Designing a nanobody against a PilT domain protein

The target is a PilT protein domain protein from Terriglobia: MSGPFVLDASLTLSWAFDDEAAPFAVHILRSLETVHAVAPALWPFEVASVLAVAERRGRINTGQQAEFLERLRMLPILIENRPAAWLAQQILPLARRYRLSGYDAAYLELAIREALPLATLDGDLRVAAIEAGVPLIDAQL

The starting nanobody, numbered sequentially along its chain: QVQLVESGGGLVQAGGSLRLSCAASGSISQYLEVGWYRQAPGKQRELVAAINFLASPVYADSVKGRFTLSRDNAKNTVYLQMNSLKPEDTAVYYCNVFSGVSYWGQGTQVTVSS

Predicted complex (target, then binder):
């Protein structure tokens, strides 16, 4: 993997929990040894939300959450930030055209604007990326 | 900084079994990935089995059902039980832990004769 990519929350959380695409998730995690990821400002809210739900369901305790978040903090994941009204104007047409939530469309918008490939496990987002001509990061064969 | 020492490799006939061990000099429970990789001559290093943080073990398709990864956090040790070995499993097997930086063992040779 030669350059940065856009990282979504679903892929991030696969590093903590079981996921059917686990070999792919391991490959992406390993790539952060030599490249960096970029994520929109909503990324940490999504991570925290999933961890909170996982705690209520007994899948993780507070000590484990603290360990996981500390390890994420050490990874080269850069949060990209823009003025809120401008960003909403960029995201809304993509959400409409590709039938995405505003959250998913934020990742697509970032990938388009920065001309970066996208790493995601979300099926709807993967379909939208293909239709929009955004390269997807795939496991190397 | 952690040091990893693999053991349990060797020569075995096809259909046989080996158990690899990886002793760590410190805690392994804190790493995002703990597991085993292998490298055959002329090929790139590839994932064999790994545990991500709280996830169940993940296996490469080529070893599913034959290999079992386990760990003993109290002993800071990771195991790879390899059953029904095939000549294609011949490689140097490396223990690895990762959280942004990799720590690798020296590797242990596994050779499966036909």
């Amino acid at each position: 993997m030669s350059g940065p990519f856009v990282l979504d929350a679903s892929l991030t959380l696969s590093w903590a929990f079981d996921d059917e695409a686990a070999p792919f998730a391991v490959h992406i995690l390993r790539s952060l040894e030599t490249v960096h990821a970029v994520a929109p400002a909503l990324w940490p809210f999504e991570v925290a939300s999933v961890l909170a739900v996982a705690e209520r369901r007994g899948r993780i305790n507070t000590g484990q959450q603290a360990e996981f978040l500390e390890r994420l903090r050490m990874l080269p994941i850069l949060i990209e930030n823009r003025p809120a009204a401008w960003l909403a104007q960029q995201i809304l047409p993509l959400a409409r055209r590709y039938r995405l939530s505003g959250y998913d469309a934020a990742y697509l918008e970032l990938a388009i604007r920065e001309a970066l490939p996208l790493a995601t496990l979300d099926g709807d987002l993967r379909v939208a990326a293909i239709e929009a001509g955004v390269p997807l990061i795939d496991a190397q064969l | 900084q952690v040091q990893l020492v693999e053991s349990g490799g060797g020569l075995v006939q096809a259909g046989g079994s080996l158990r690899l061990s990886c002793a760590a000099s410190g805690s392994i429970s804190q790493y995002l990935e703990v597991g085993w990789y292998r490298q055959a001559p002329g090929k790139q290093r590839e994932l064999v089995a790994a545990i991500n943080f709280l996830a169940s073990p993940v296996y490469a398709d080529s070893v599913k059902g034959r290999f079992t990864l386990s760990r003993d956090n109290a002993k800071n040790t990771v195991y790879l039980q390899m059953n029904s070995l095939k000549p294609e499993d011949t490689a140097v097997y490396y223990c690895n832990v990762f959280s942004g930086v990799s720590y690798w063992g020296q590797g242990t040779q596994v050779t499966v004769s036909s």

All structures and effects on binding described here are computer predictions, and none has been confirmed by experiment.

1. What does A55G+S99L do to the starting nanobody? Predicted binding is improved, and this design becomes the parent. In CDR3, S99 only grazed the target, whereas leucine lies against target R71 and M74. In CDR2, position 55 gives up its contacts with target A16 and F17, but neighbouring F53 gains a backbone hydrogen bond to target W15. Added nonpolar contact or a more adaptable loop could each account for the result.

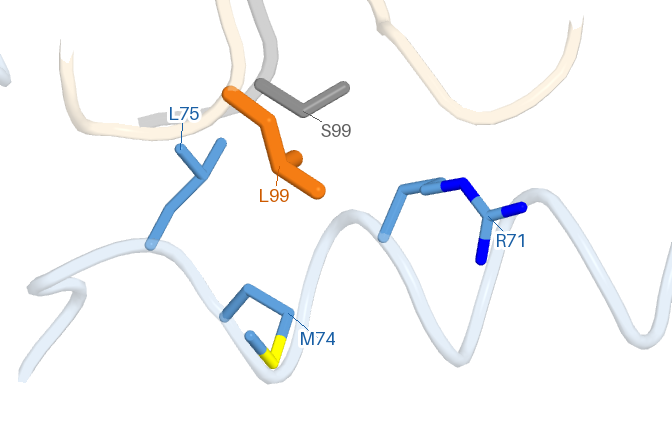
S99L beside target R71, M74 and L75, with the old side chain gray, the new one orange and target residues blue. Only one of the repeated predictions is pictured each time, with dashes for its possible hydrogen bonds; the description keeps to bonds found in a majority of the models.

2. How does F53S, in CDR2, compare with this parent? Predicted affinity decreases sharply. The phenylalanine rests against target A16, Q64, E67 and F68, and with serine no reliable complex emerges. A small polar side chain probably cannot fill the space the ring occupies. The parent keeps F53.

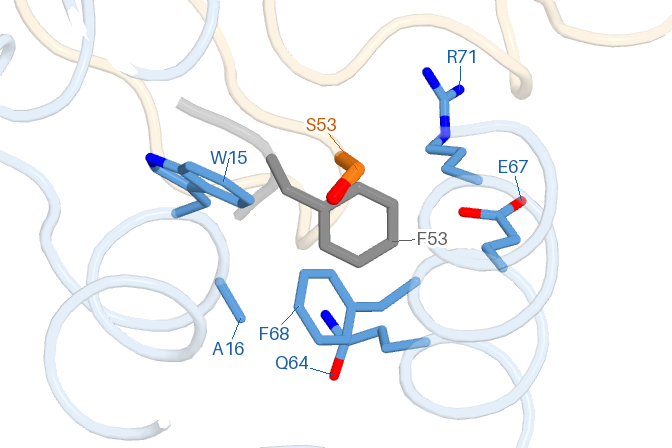
F53S with target W15, A16, Q64, E67, F68 and R71.

3. And V58A, further along CDR2? It is predicted to improve binding and is carried forward. Valine touched target A22, P23 and V26, while alanine keeps only A22. Binder N52, however, gains a hydrogen bond to the backbone of target S14, suggesting that less bulk lets the loop settle more favorably.

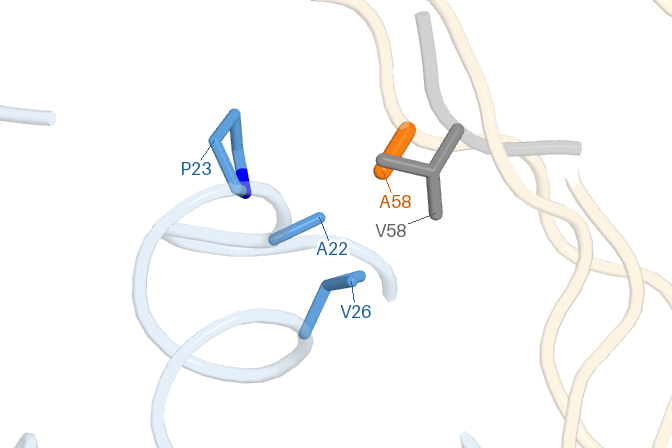
V58A with target A22, P23 and V26.

4. What comes of adding a hydroxyl in CDR3 with F98Y? Predicted binding is reduced, so F98 stays. Both rings lie against target L29, R30 and E33, and tyrosine adds hydrogen bonds to the backbone of L29 and E33. The contacts alone do not explain the decline, though those bonds may not repay the cost of taking the hydroxyl out of water.

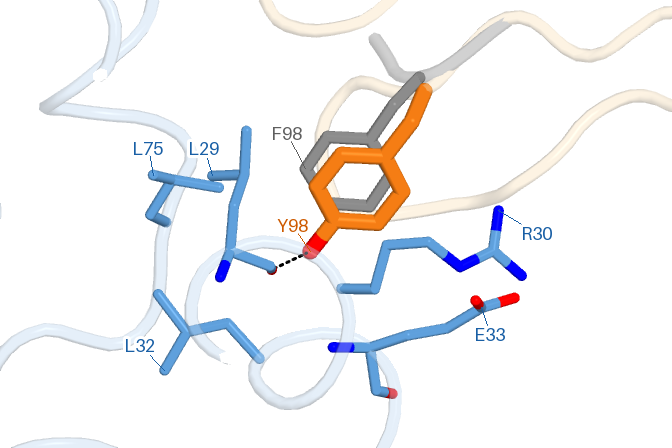
F98Y with target L29, R30, L32, E33 and L75.

5. What about Y31S, in CDR1? Predicted binding is essentially unchanged, and the parent is retained. Neither tyrosine nor serine makes lasting contact with the target, which probably explains why so large a change in size matters so little.

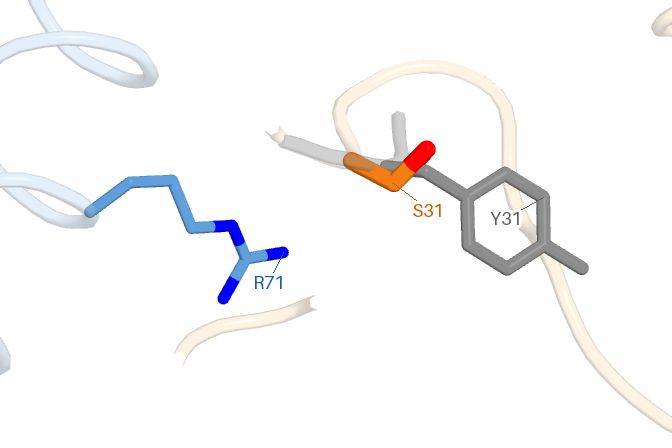
Y31S near target R71.

6. How does the CDR2 pair L54I+Y59D fare? It is predicted to impair binding severely and is dropped. Binder L54 forms a backbone hydrogen bond with target A16 and nestles among A16, F17, I60 and Q64, while binder Y59 only brushes target P23. The new design has no dependable binding position. Isoleucine branches closer to the backbone and may fit poorly, but the added charge could also contribute.

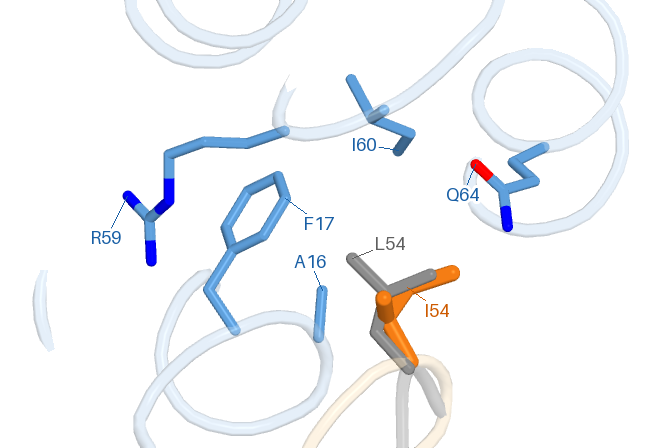
L54I with target A16, F17, R59, I60 and Q64.

7. What happens when F53H exchanges one ring for another? Predicted affinity falls steeply, and F53 remains. As with serine, the model cannot place the nanobody with confidence. Histidine is aromatic but smaller and more polar than phenylalanine, so the site around target A16 and F68 appears to need nonpolar bulk.

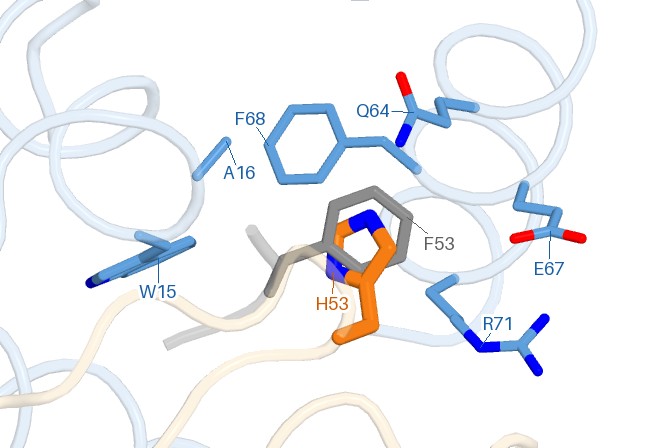
F53H with target W15, A16, Q64, E67, F68 and R71.

8. What follows from removing a CDR2 side chain with S56G? Predicted affinity increases, making this the new parent. Serine skimmed target F17 and D18, and glycine skims D18 and A21. Nearby, binder A58 gains contact with target A21 and P23, although binder N52 loses its hydrogen bond to target A16. Glycine's backbone freedom may help the loop follow the surface.

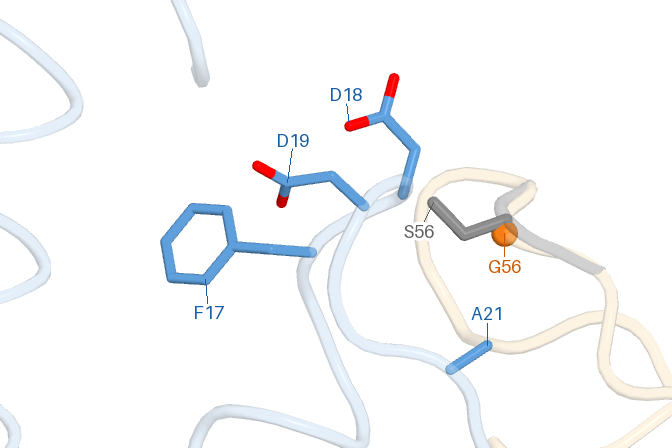
S56G with target F17, D18, D19 and A21.

9. How does a negative charge in CDR1, from Q30E, affect the design? Predicted binding is greatly reduced, and Q30 is kept. Either residue hydrogen bonds to target R71 through its own backbone, and glutamate forms no salt bridge with that arginine. Elsewhere, binder N52 loses its bond to target F17, and binder F53 its contact with target A16. An unpaired charge may disturb the fit, but the local contacts leave the size of the drop unexplained.

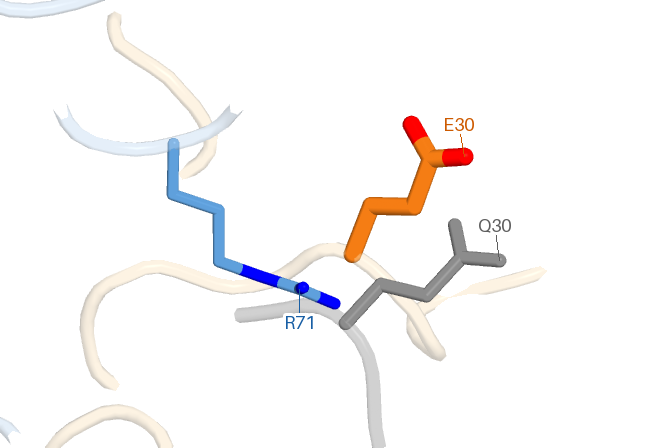
Q30E beside target R71.

10. What about alanine in both CDR1 and CDR2, with Q30A+P57A? The pair is predicted to impair binding and is set aside. Position 30 keeps its backbone bond to target R71, and position 57 remains at the fringe of the interface near target A21. These contacts offer little explanation. Losing proline's rigidity could matter, as could losing the glutamine side chain.

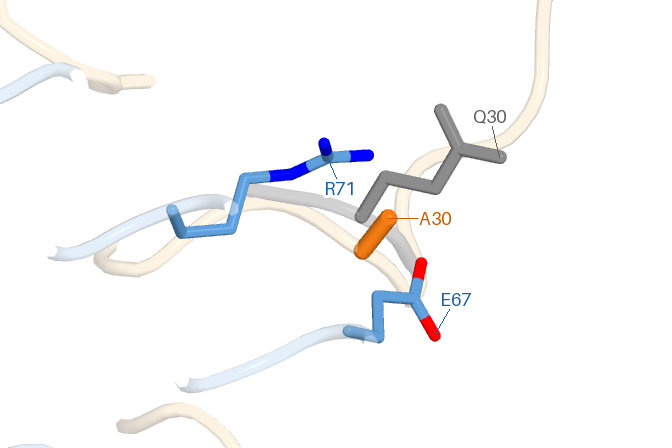
Q30A with target E67 and R71.

11. Where does E33I+N52K, again spanning CDR1 and CDR2, leave the design? Predicted affinity decreases markedly, so neither substitution is kept. Isoleucine adds target L29 to the V26 and R30 contacts that glutamate made. Lysine keeps asparagine's hydrogen bonds to the backbone of target S14 and F17 and adds a salt bridge to target D19. Yet binder L54 loses its close fit against target A16 and F17. The long lysine may displace the loop, although its effect cannot be separated from that of isoleucine.

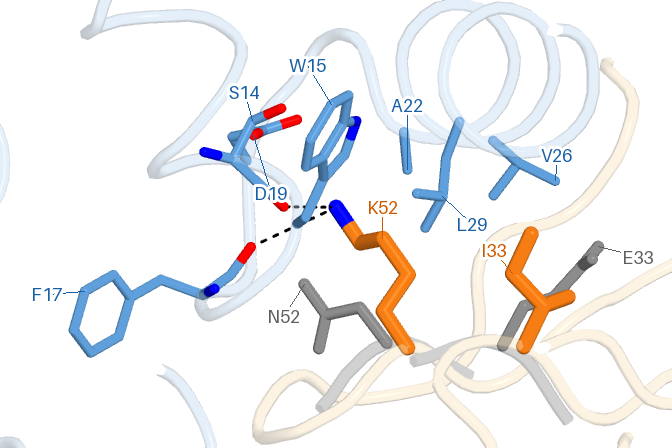
N52K and E33I with target S14, W15, F17, D19, A22, V26 and L29.

12. What is the effect of two serines, in Y31S+N52S? Predicted binding is much reduced, and the parent stands. S52 still touches target W15 but lacks asparagine's bonds to the backbone of target S14 and F17. Position 31 loses only a glancing contact with target R71. Since Y31S alone was neutral in an earlier parent, N52S is the likelier cause, perhaps because serine is too short to reach those partners.

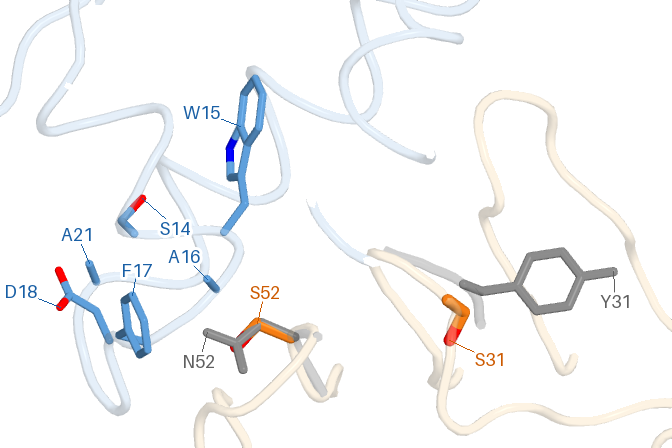
N52S and Y31S with target S14, W15, A16, F17, D18 and A21.

13. How does L54T behave on its own? It is predicted to impair binding heavily, and L54 stays. No convincing complex is found. Threonine is shorter and more polar than leucine and, like isoleucine, branches next to the backbone. It probably suits the largely nonpolar site formed by target A16, F17 and I60 poorly.

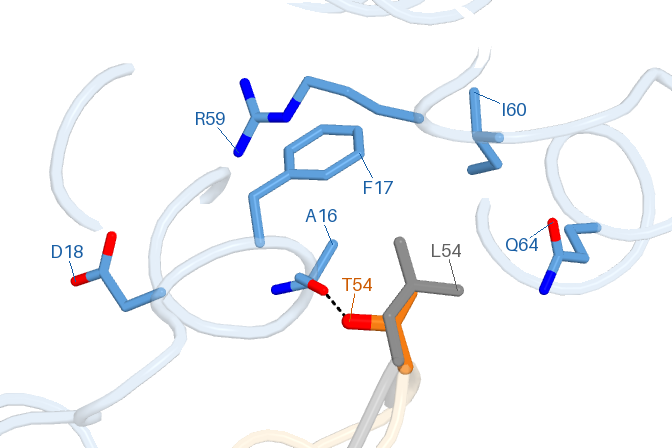
L54T with target A16, F17, D18, R59, I60 and Q64.

14. What does G56K+L99T bring to CDR2 and CDR3? There is a large decrease in predicted affinity, and the pair is discarded. Threonine only grazes target M74, where leucine lay against both R71 and M74. Lysine makes just a faint contact with target A16, and binder N52 loses its bond to target S14. Lost nonpolar surface and a less pliable CDR2 are both plausible causes.

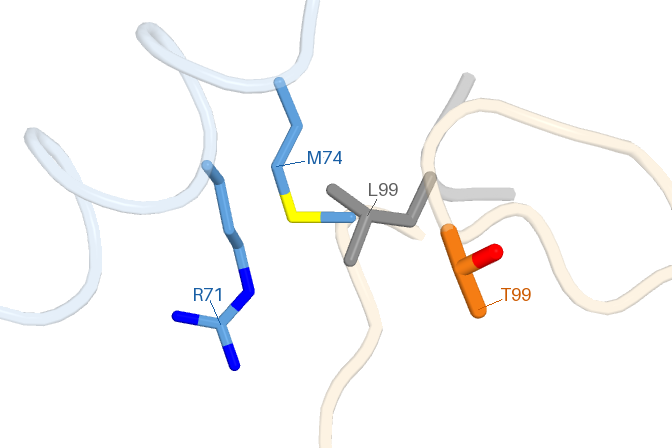
L99T with target R71 and M74.

15. What of two leucines in CDR1, with I28L+E33L? Predicted binding is improved, and both are carried forward. Position 28 has no persistent target contact before or after. Binder E33 had a salt bridge to target R30 in the starting design, but in the parent it merely rests against V26 and R30. Leucine keeps those contacts and adds target L29, while binder Y37 replaces binder N96 as a hydrogen bond partner for R30. A better nonpolar match at 33 is the likely reason, though I28L may help indirectly.

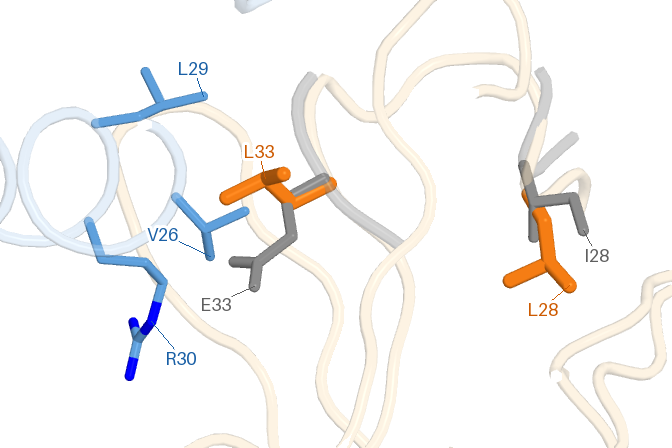
E33L and I28L with target V26, L29 and R30.

16. How do the nonpolar exchanges L54I+F98M compare with this parent? Predicted affinity drops substantially, and the parent is kept. I54 loses leucine's backbone bond to target A16 and shifts to target Q64, E67 and F68, the site F53 occupies in the parent. M98 retains target L29 and E33 but loses R30 and L75, and binder L32 parts from target L29 and F68. The interface appears to rearrange, and either substitution could be responsible.

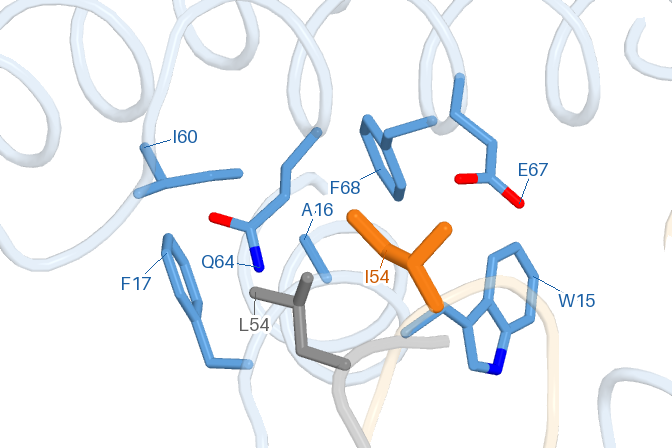
L54I with target W15, A16, F17, I60, Q64, E67 and F68.

The best design overall is design 15, which carries I28L+E33L+A55G+S56G+V58A+S99L. Its interface is modelled with confidence, and its predicted binding is far better than that of the starting nanobody.

Its sequence is: QVQLVESGGGLVQAGGSLRLSCAASGSLSQYLLVGWYRQAPGKQRELVAAINFLGGPAYADSVKGRFTLSRDNAKNTVYLQMNSLKPEDTAVYYCNVFLGVSYWGQGTQVTVSS

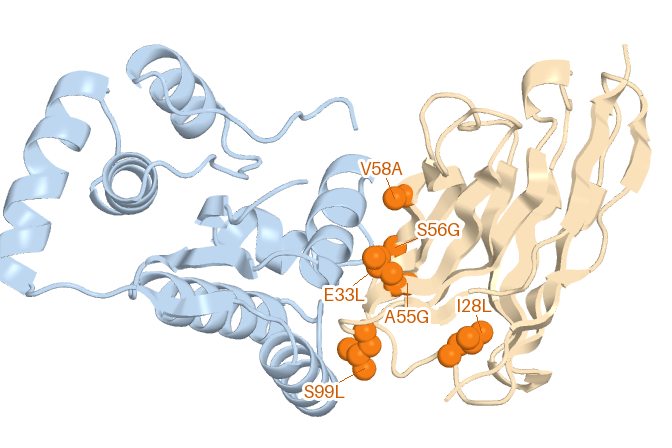
The final complex, with the target pale blue, the binder pale orange and side chains that differ from the start as orange spheres.

What, then, does this target want from a binder? The predictions favor a closely fitted CDR2, with N52 bonding to the backbone of target S14 and F17, the nonpolar ring of F53 against target A16 and F68, and L54 beside target F17 and I60. Binder F53 and L54 also pair with the backbone of target W15 and A16. Small residues are favored just beyond them, with glycine at 55 and 56 and alanine at 58.

Elsewhere, the predictions favor nonpolar side chains: binder L32, L33 and F98 around target L29, and binder L99 against target R71 and M74. Polar contacts complete the modelled interface, with binder Y37 and S102 bonding to target R30, S102 also to target E33, and the backbone of binder Q30 to target R71. Binder position 31 appears tolerant.

The predictions disfavor small or polar replacements at binder position 53, threonine at 54, glutamate at 30 and tyrosine at 98. Isoleucine at 54 and lysine or serine at 52 also look unfavorable, though they appear only alongside other substitutions. An extra hydrogen bond or salt bridge is not in itself enough to raise predicted affinity.